# Designing an antibody Fv against a CENP-V/GFA domain protein

The target is a CENP-V/GFA domain-containing protein from Gammaproteobacteria: MIEVSCHCGNIKITVPATTETVTSCNCSACSKYASLWAYFSPTEVTINAAKDAISSYCWGYKTLEFHHCNNCGCLTHYTPTKIGNQNRMAVNFRLVNPNIIRSLRTRCVDGAADTWVEIKP

The starting Fv, numbered sequentially along each chain: VH: QVQLVQSGAEVKKPGSSVKVSCKASGYNFNTYVISWVRQAPGQGLEYLGYINLYEDIKNYNDKFKGRVTITADKSTSTAYMELSSLRSEDTAVYYCARLPDSDGKGRSDVWGQGTMVTVSS VL: DVVMTQSPLSLPVTLGQPASISCRSSQSVLDPFNANSLYWFQQRPGQSPRRLIYKAFNRDSGVPDRFSGSGSGTDFTLKISRVEAEDVGVYYCMQSFQAPLTFGQGTKLEIK

Co-folded model of the target and the binder:
Amino acid sequence: MIEVSCHCGNIKITVPATTETVTSCNCSACSKYASLWAYFSPTEVTINAAKDAISSYCWGYKTLEFHHCNNCGCLTHYTPTKIGNQNRMAVNFRLVNPNIIRSLRTRCVDGAADTWVEIKP
Amino acid sequence: QVQLVQSGAEVKKPGSSVKVSCKASGYNFNTYVISWVRQAPGQGLEYLGYINLYEDIKNYNDKFKGRVTITADKSTSTAYMELSSLRSEDTAVYYCARLPDSDGKGRSDVWGQGTMVTVSS
Amino acid sequence: DVVMTQSPLSLPVTLGQPASISCRSSQSVLDPFNANSLYWFQQRPGQSPRRLIYKAFNRDSGVPDRFSGSGSGTDFTLKISRVEAEDVGVYYCMQSFQAPLTFGQGTKLEIK
């Protein structure tokens, strides 16, 4: 199991240690967040947060919400809105121990072009 | 008014190359993606590739085995598609298009008028 | 490559009647933002294509509300609630989740 936590510890997320690749997207939101996404089924993800610790931002196609800690501002994960596909969510592995991230392949994708095309590093 | 204006029809011999131009006006060319699509007579649409002008990222359909080259001249707001080693099955109308970006905001797609390329022996 | 399969390929319709076009992808087109990267285009006779629907069910600006999209995963549908004469043309679905971007074969809509 891998633990992902915001800086202040108010949000803690536990996921299976199955991730081999994290995704860096160049779309306007992801580039400004500097996020690294790992994808999971919502049933695989355990979120422990203090009451009212999470704020959300919904943008673009409005198919998902980005979630961040109210206290320290860390972007922790995103989940689908009701018009999004309910079978997938993402956890921001930028918040994972850097030693773990170094062992993972980073897949850079051209999300700004509205595609999932991998950009050659 | 947003426009994409393509170069005129061409007749080519097998084995030669063609370079189709696509001049943009009425918007900031450098911040968008230009895609190239072709349509053989009486047939459907086929993707060739795109250029992301903000980051100079290119993607090509591997079906063409490196015969397609997509470039742009930002100073003239003009994109180009070159198809080399022409064959009779490359006879088609070639379109350039600016498709809406990943933000999902209500911009319409914009298409060029099409360029007929005829390859005959 | 993701194969996009449309049915029917030819669709004669009486004016004022509904029309329905199916598009099936060989694999899921769900993108990282939990939207289906599935688009519908219209090509009227002698014209360039025009996008009608983005992300499976959202109409583009200026597209009449008689057009609607639905579906998820691998099975998608474009519906026209009441066909008008101006709707004659060829309709294509397209996916943009995996390179290369791929189109369905097209469905030719005609007034009978």

All structures and binding effects here are computed rather than measured.

## 1. Light-chain Phe33→Tyr + Lys55→Arg

Light-chain Phe33 in CDR-L1 rests against target Cys27, Cys30, Leu64 and Tyr78, while Lys55 in CDR-L2 contacts target Tyr61 and forms a salt bridge with Asp114. After both substitutions, predicted affinity is lower, so the starting design remains the current lead. No reliable bound structure emerges, leaving the cause unresolved.

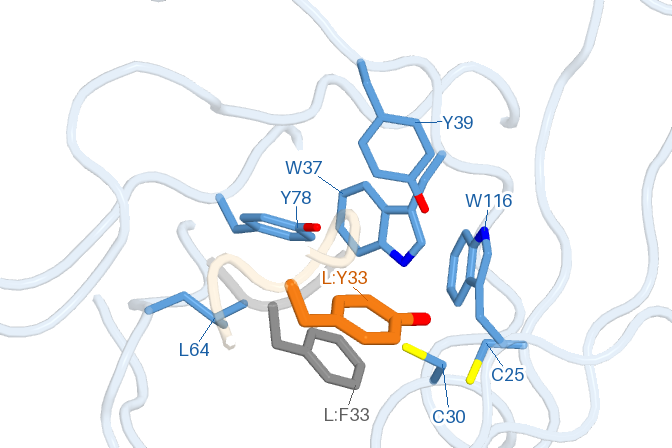
Light-chain Phe33→Tyr, old side chain gray and new orange, with target residues including Cys30, Leu64 and Tyr78 in blue. Only one of the repeated predictions is pictured each time, with dashes for its possible hydrogen bonds; the text goes by what most predictions agree on, which may be fewer bonds.

## 2. Light-chain Phe97→Val

Light-chain Phe97 in CDR-L3 lies against target Trp116. Computed against the current lead, valine is positive for binding and is carried forward. It only grazes target Thr115 and Trp116, while the heavy-chain Asp101 backbone gains a hydrogen bond to target Tyr61. Less bulk may let the loops settle differently.

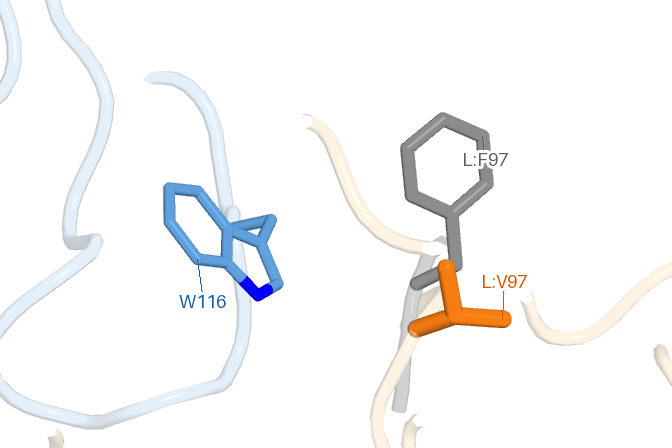
Light-chain Phe97→Val beside target Trp116.

## 3. Light-chain Asn34→Val

Light-chain Asn34 in CDR-L1 hydrogen-bonds to the backbone of target Asn85 and Arg88. With valine here, predicted affinity falls, and asparagine stays. The variant cannot be placed confidently, plausibly because valine lacks the amide needed for those bonds.

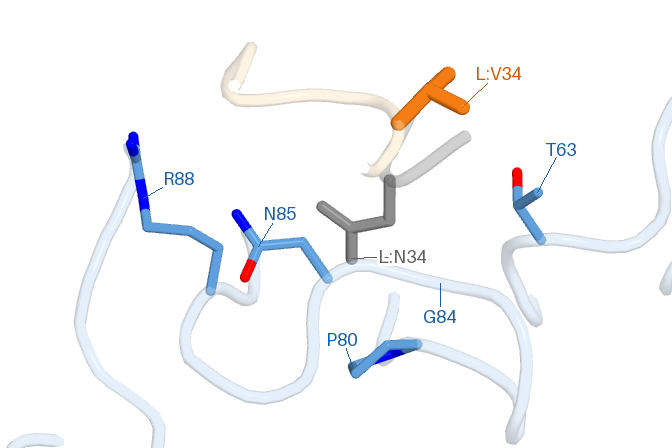
Light-chain Asn34→Val near target Asn85 and Arg88.

## 4. Heavy-chain Glu55→Phe + light-chain Asn58→Phe

Heavy-chain Glu55 in CDR-H2 scarcely reaches target Asn26, and light-chain Asn58 in CDR-L2 has no consistent partner. After these substitutions, predicted affinity is higher, and both are kept. Heavy-chain Phe55 lies against target Asn26 and Ala112, and light-chain Phe58 brushes target Ile83. The rings probably bury more surface, though neither can be credited alone.

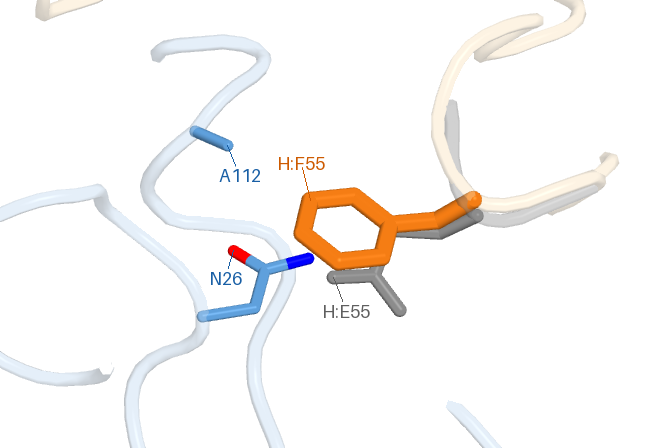
Heavy-chain Glu55→Phe with target Asn26 and Ala112.

## 5. Light-chain Pro32→Ile

Light-chain Pro32 in CDR-L1 nestles against target Tyr39 and Trp116, its backbone bonding to Tyr78. Compared with the current lead, isoleucine is computed to be negative for binding and is dropped. It adds contacts with target Cys25 and Arg88, but light-chain Leu30 loses its packing against that arginine. Proline's hold on loop shape may matter more than extra contacts.

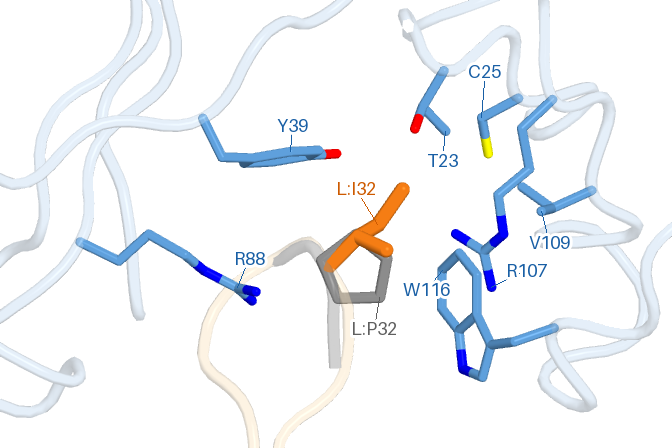
Light-chain Pro32→Ile among target Cys25, Tyr39, Arg88 and Trp116.

## 6. Light-chain Ala35→Lys

Light-chain Ala35 in CDR-L1 touches target Thr63. With lysine in its place, predicted affinity falls sharply, so alanine stays. Lysine also reaches target Tyr61, but light-chain Leu30 loses target Arg88, and light-chain Asn34 loses its backbone pairing with target Asn85. The long, charged side chain seems to displace the loop.

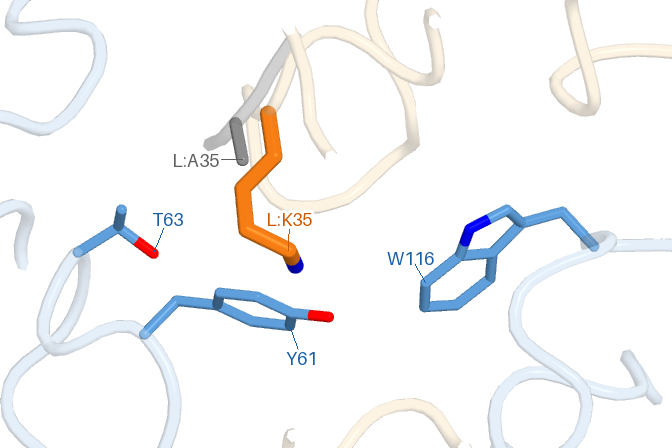
Light-chain Ala35→Lys near target Tyr61, Thr63 and Trp116.

## 7. Heavy-chain Pro100→Leu + light-chain Leu101→Gln

Heavy-chain Pro100 in CDR-H3 skims target Ala113 and Asp114, and light-chain Leu101 in CDR-L3 rests on target Thr115. After both substitutions, modelled affinity is higher, making this variant the current lead.

Both new residues touch the target only lightly. However, heavy-chain Asp101 gains packing and a hydrogen bond with target Tyr61, and heavy-chain Asp103 bonds to the target Ser28 backbone, while some contacts with target Asp110 and Ala112 disappear. A repositioned CDR-H3 may explain the gain, with either substitution potentially responsible.

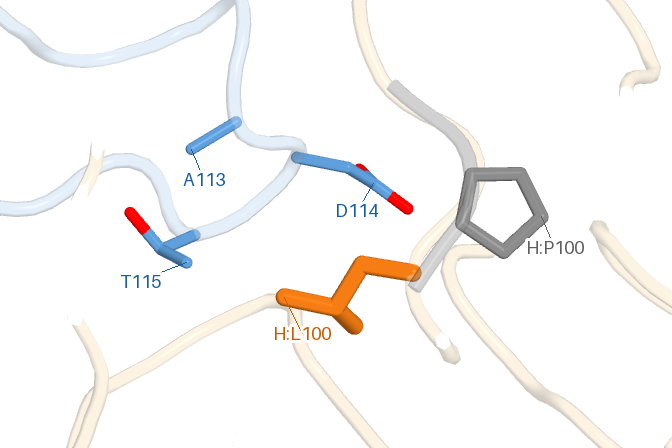
Heavy-chain Pro100→Leu beside target Ala113, Asp114 and Thr115.

## 8. Heavy-chain Ile57→Val + Asn59→Leu

In CDR-H2, heavy-chain Ile57 contacts target Asp110 and Ile119, and heavy-chain Asn59 contacts target Val117. Computed against the current lead, the pair is strongly negative for binding and is discarded. Both positions keep their partners, so local contacts do not explain the drop. Lost CDR-H3 contacts with target Tyr61 and Ser28 may contribute.

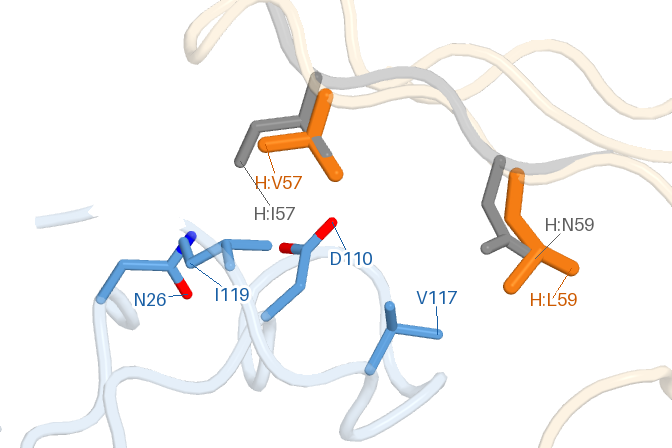
Heavy-chain Ile57→Val + Asn59→Leu with target Asp110, Val117 and Ile119.

## 9. Heavy-chain Tyr50→His + Ile57→Val

Heavy-chain Tyr50 in CDR-H2 hydrogen-bonds to target Asp110 and Thr115 and covers Ala113 and Val117, while heavy-chain Ile57 meets target Asp110 and Ile119. With both replaced, expected affinity falls steeply, and neither substitution is kept. Histidine retains only packing with target Thr115, and valine only with Ile119. The shorter side chains probably cannot span this surface.

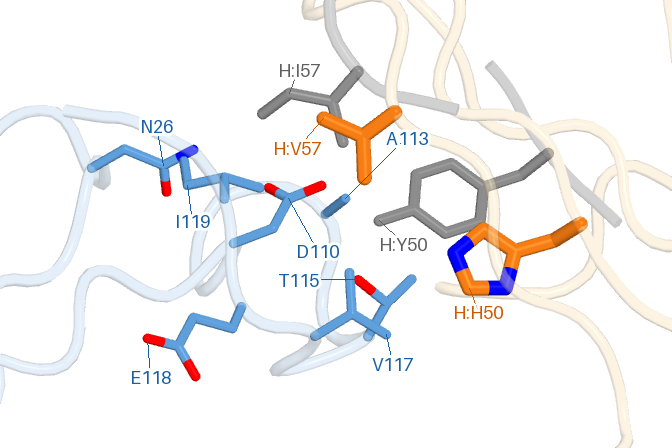
Heavy-chain Tyr50→His + Ile57→Val facing target Asp110, Thr115, Val117 and Ile119.

## 10. Heavy-chain Leu100→Asp

Heavy-chain Leu100 lightly touches target Ala113, Asp114 and Thr115. After the substitution, predicted affinity is much lower, so leucine stays. Aspartate only grazes target Ala112, and CDR-H3 loses hydrogen bonds to target Tyr61 and Ser28. Repulsion from target Asp114, which neither proline nor leucine would suffer, is a likely cause.

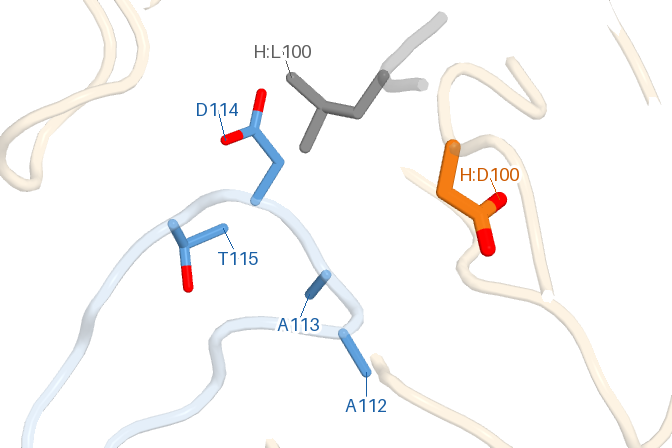
Heavy-chain Leu100→Asp near target Ala112, Ala113, Asp114 and Thr115.

## 11. Heavy-chain Asp101→Tyr + light-chain Lys55→Asn

Heavy-chain Asp101 in CDR-H3 hydrogen-bonds to target Tyr61, and light-chain Lys55 pairs with the charge of target Asp114. Against the current lead, the computed outcome is strongly negative for binding, and both substitutions are dropped. Tyrosine contacts target Ala112 instead, while asparagine bonds to target Tyr61 but forfeits the salt bridge. Either loss could be costly.

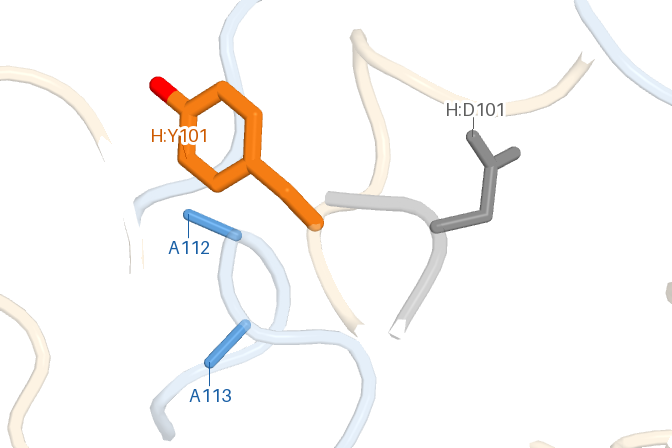
Heavy-chain Asp101→Tyr near target Ala112 and Ala113, with the old binder overlaid on the new pose.

## 12. Light-chain Ser37→Asn + Lys55→Gln

Light-chain Ser37 in CDR-L1 hydrogen-bonds to target Asp114, the salt-bridge partner of light-chain Lys55. With amides at both positions, predicted affinity falls sharply, and the current lead stands. Both new residues hydrogen-bond to target Asp114, but the salt bridge disappears, along with CDR-H3 contacts to target Tyr61 and Ser28. Neutral bonds may replace charge pairing poorly, although the larger residue at light-chain position 37 could also contribute.

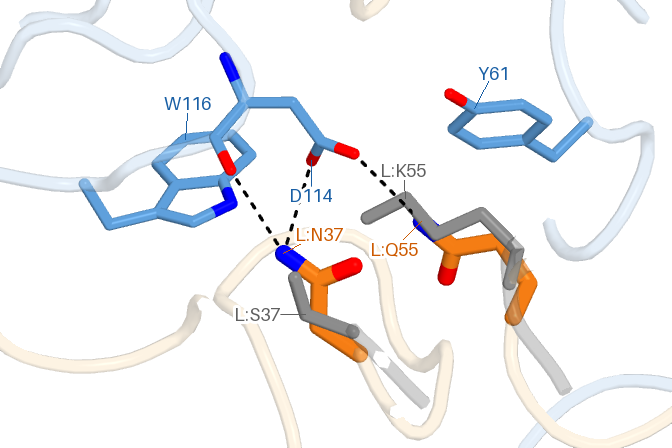
Light-chain Ser37→Asn + Lys55→Gln with target Tyr61, Asp114 and Trp116.

## 13. Heavy-chain Asp101→Thr

Heavy-chain Asp101 holds target Tyr61 through packing and hydrogen bonds. After the change to threonine, predicted affinity is higher, and this variant becomes the current lead. Threonine still lies against target Tyr61 and hydrogen-bonds to both it and Asp114. A compact, neutral hydroxyl donor probably suits this acidic neighbour better than a carboxylate or a bulky ring.

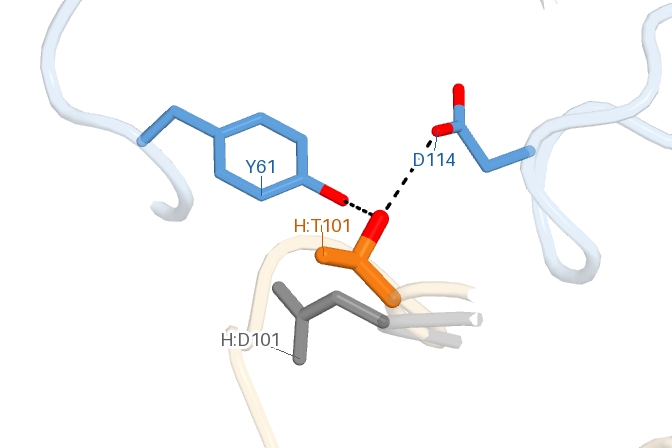
Heavy-chain Asp101→Thr with target Tyr61 and Asp114.

## 14. Light-chain Asp31→Phe + Ser37→Arg

Light-chain Asp31 in CDR-L1 contacts target Trp116 and Arg88 and sits near the like-charged Asp114, to which light-chain Ser37 bonds. Computed against the current lead, the pair is strongly negative for binding and is discarded. No dependable complex is predicted. Two large side chains may crowd the loop, outweighing any relief of charge repulsion.

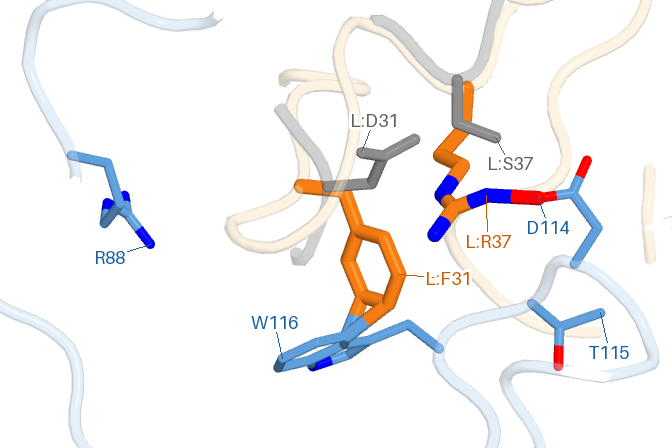
Light-chain Asp31→Phe + Ser37→Arg near target Arg88, Asp114 and Trp116.

## 15. Light-chain Phe33→Lys

Light-chain Phe33 now sits among target Cys27, Trp59, Tyr61, Leu64 and Trp116. With lysine here, modelled affinity falls steeply, so phenylalanine stays. Of those target partners, lysine keeps only Leu64 and Trp116. This largely nonpolar pocket probably favors a ring and penalizes a buried charge.

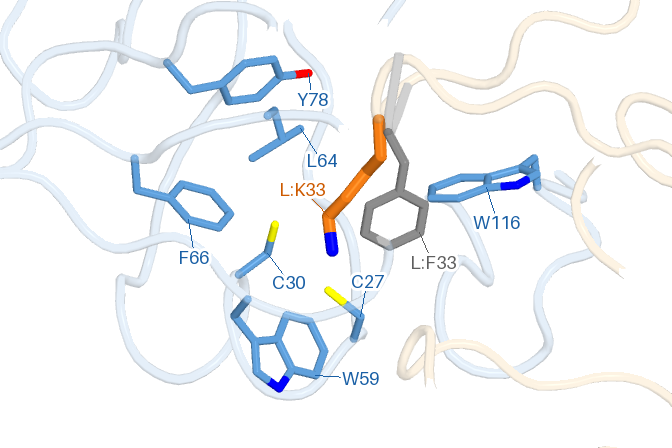
Light-chain Phe33→Lys among target Cys27, Trp59, Leu64 and Trp116.

## 16. Heavy-chain Tyr50→Arg + Ser102→Arg

Heavy-chain Tyr50 bonds to target Asp110 and Thr115, while Ser102 in CDR-H3 brushes target Tyr61 and Ala112. After both substitutions, predicted affinity is much lower, and neither is kept. Heavy-chain Arg50 merely rests on target Thr115, and heavy-chain Arg102 skims target Ala112 and Ala113. Neither forms a salt bridge, so the lost tyrosine bonds probably go uncompensated.

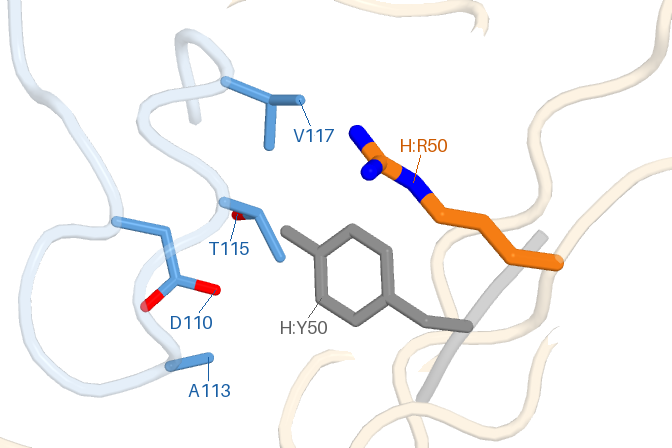
Heavy-chain Tyr50→Arg with target Asp110, Ala113, Thr115 and Val117.

## What this target wants from a binder

Variant 13 is the overall best, with predicted binding far better than the start. It carries heavy-chain Glu55→Phe + Pro100→Leu + Asp101→Thr and light-chain Asn58→Phe + Phe97→Val + Leu101→Gln.

Its sequence: VH: QVQLVQSGAEVKKPGSSVKVSCKASGYNFNTYVISWVRQAPGQGLEYLGYINLYFDIKNYNDKFKGRVTITADKSTSTAYMELSSLRSEDTAVYYCARLLTSDGKGRSDVWGQGTMVTVSS VL: DVVMTQSPLSLPVTLGQPASISCRSSQSVLDPFNANSLYWFQQRPGQSPRRLIYKAFFRDSGVPDRFSGSGSGTDFTLKISRVEAEDVGVYYCMQSVQAPQTFGQGTKLEIK

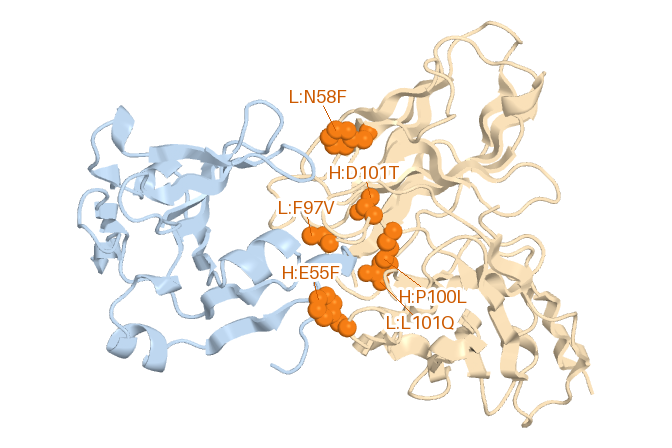
The final complex, with the target pale blue, the binder pale orange and side chains that differ from the start as orange spheres.

The predictions favor surrounding target Asp114 with a positive charge, light-chain Lys55, and hydroxyl donors, heavy-chain Thr101 and light-chain Ser37 and Tyr39. In CDR-L1, they favor rigid Pro32, aromatic Phe33, the amide of Asn34 and small Ala35. Along target Asp110 to Ile119, they favor the hydrogen-bonding ring of heavy-chain Tyr50 and the nonpolar reach of heavy-chain Ile57. The evidence for those two residues, and for light-chain Ser37 and Lys55, comes only from paired substitutions.

Predicted gains come mostly at lightly engaged positions, with a smaller side chain at light-chain 97 and, jointly, rings at heavy-chain 55 and light-chain 58. The predictions disfavor acidic residues at heavy-chain 100 and 101, a charge at light-chain 33, extra bulk in CDR-L1, and changes that loosen CDR-H3 from target Tyr61 and Ser28.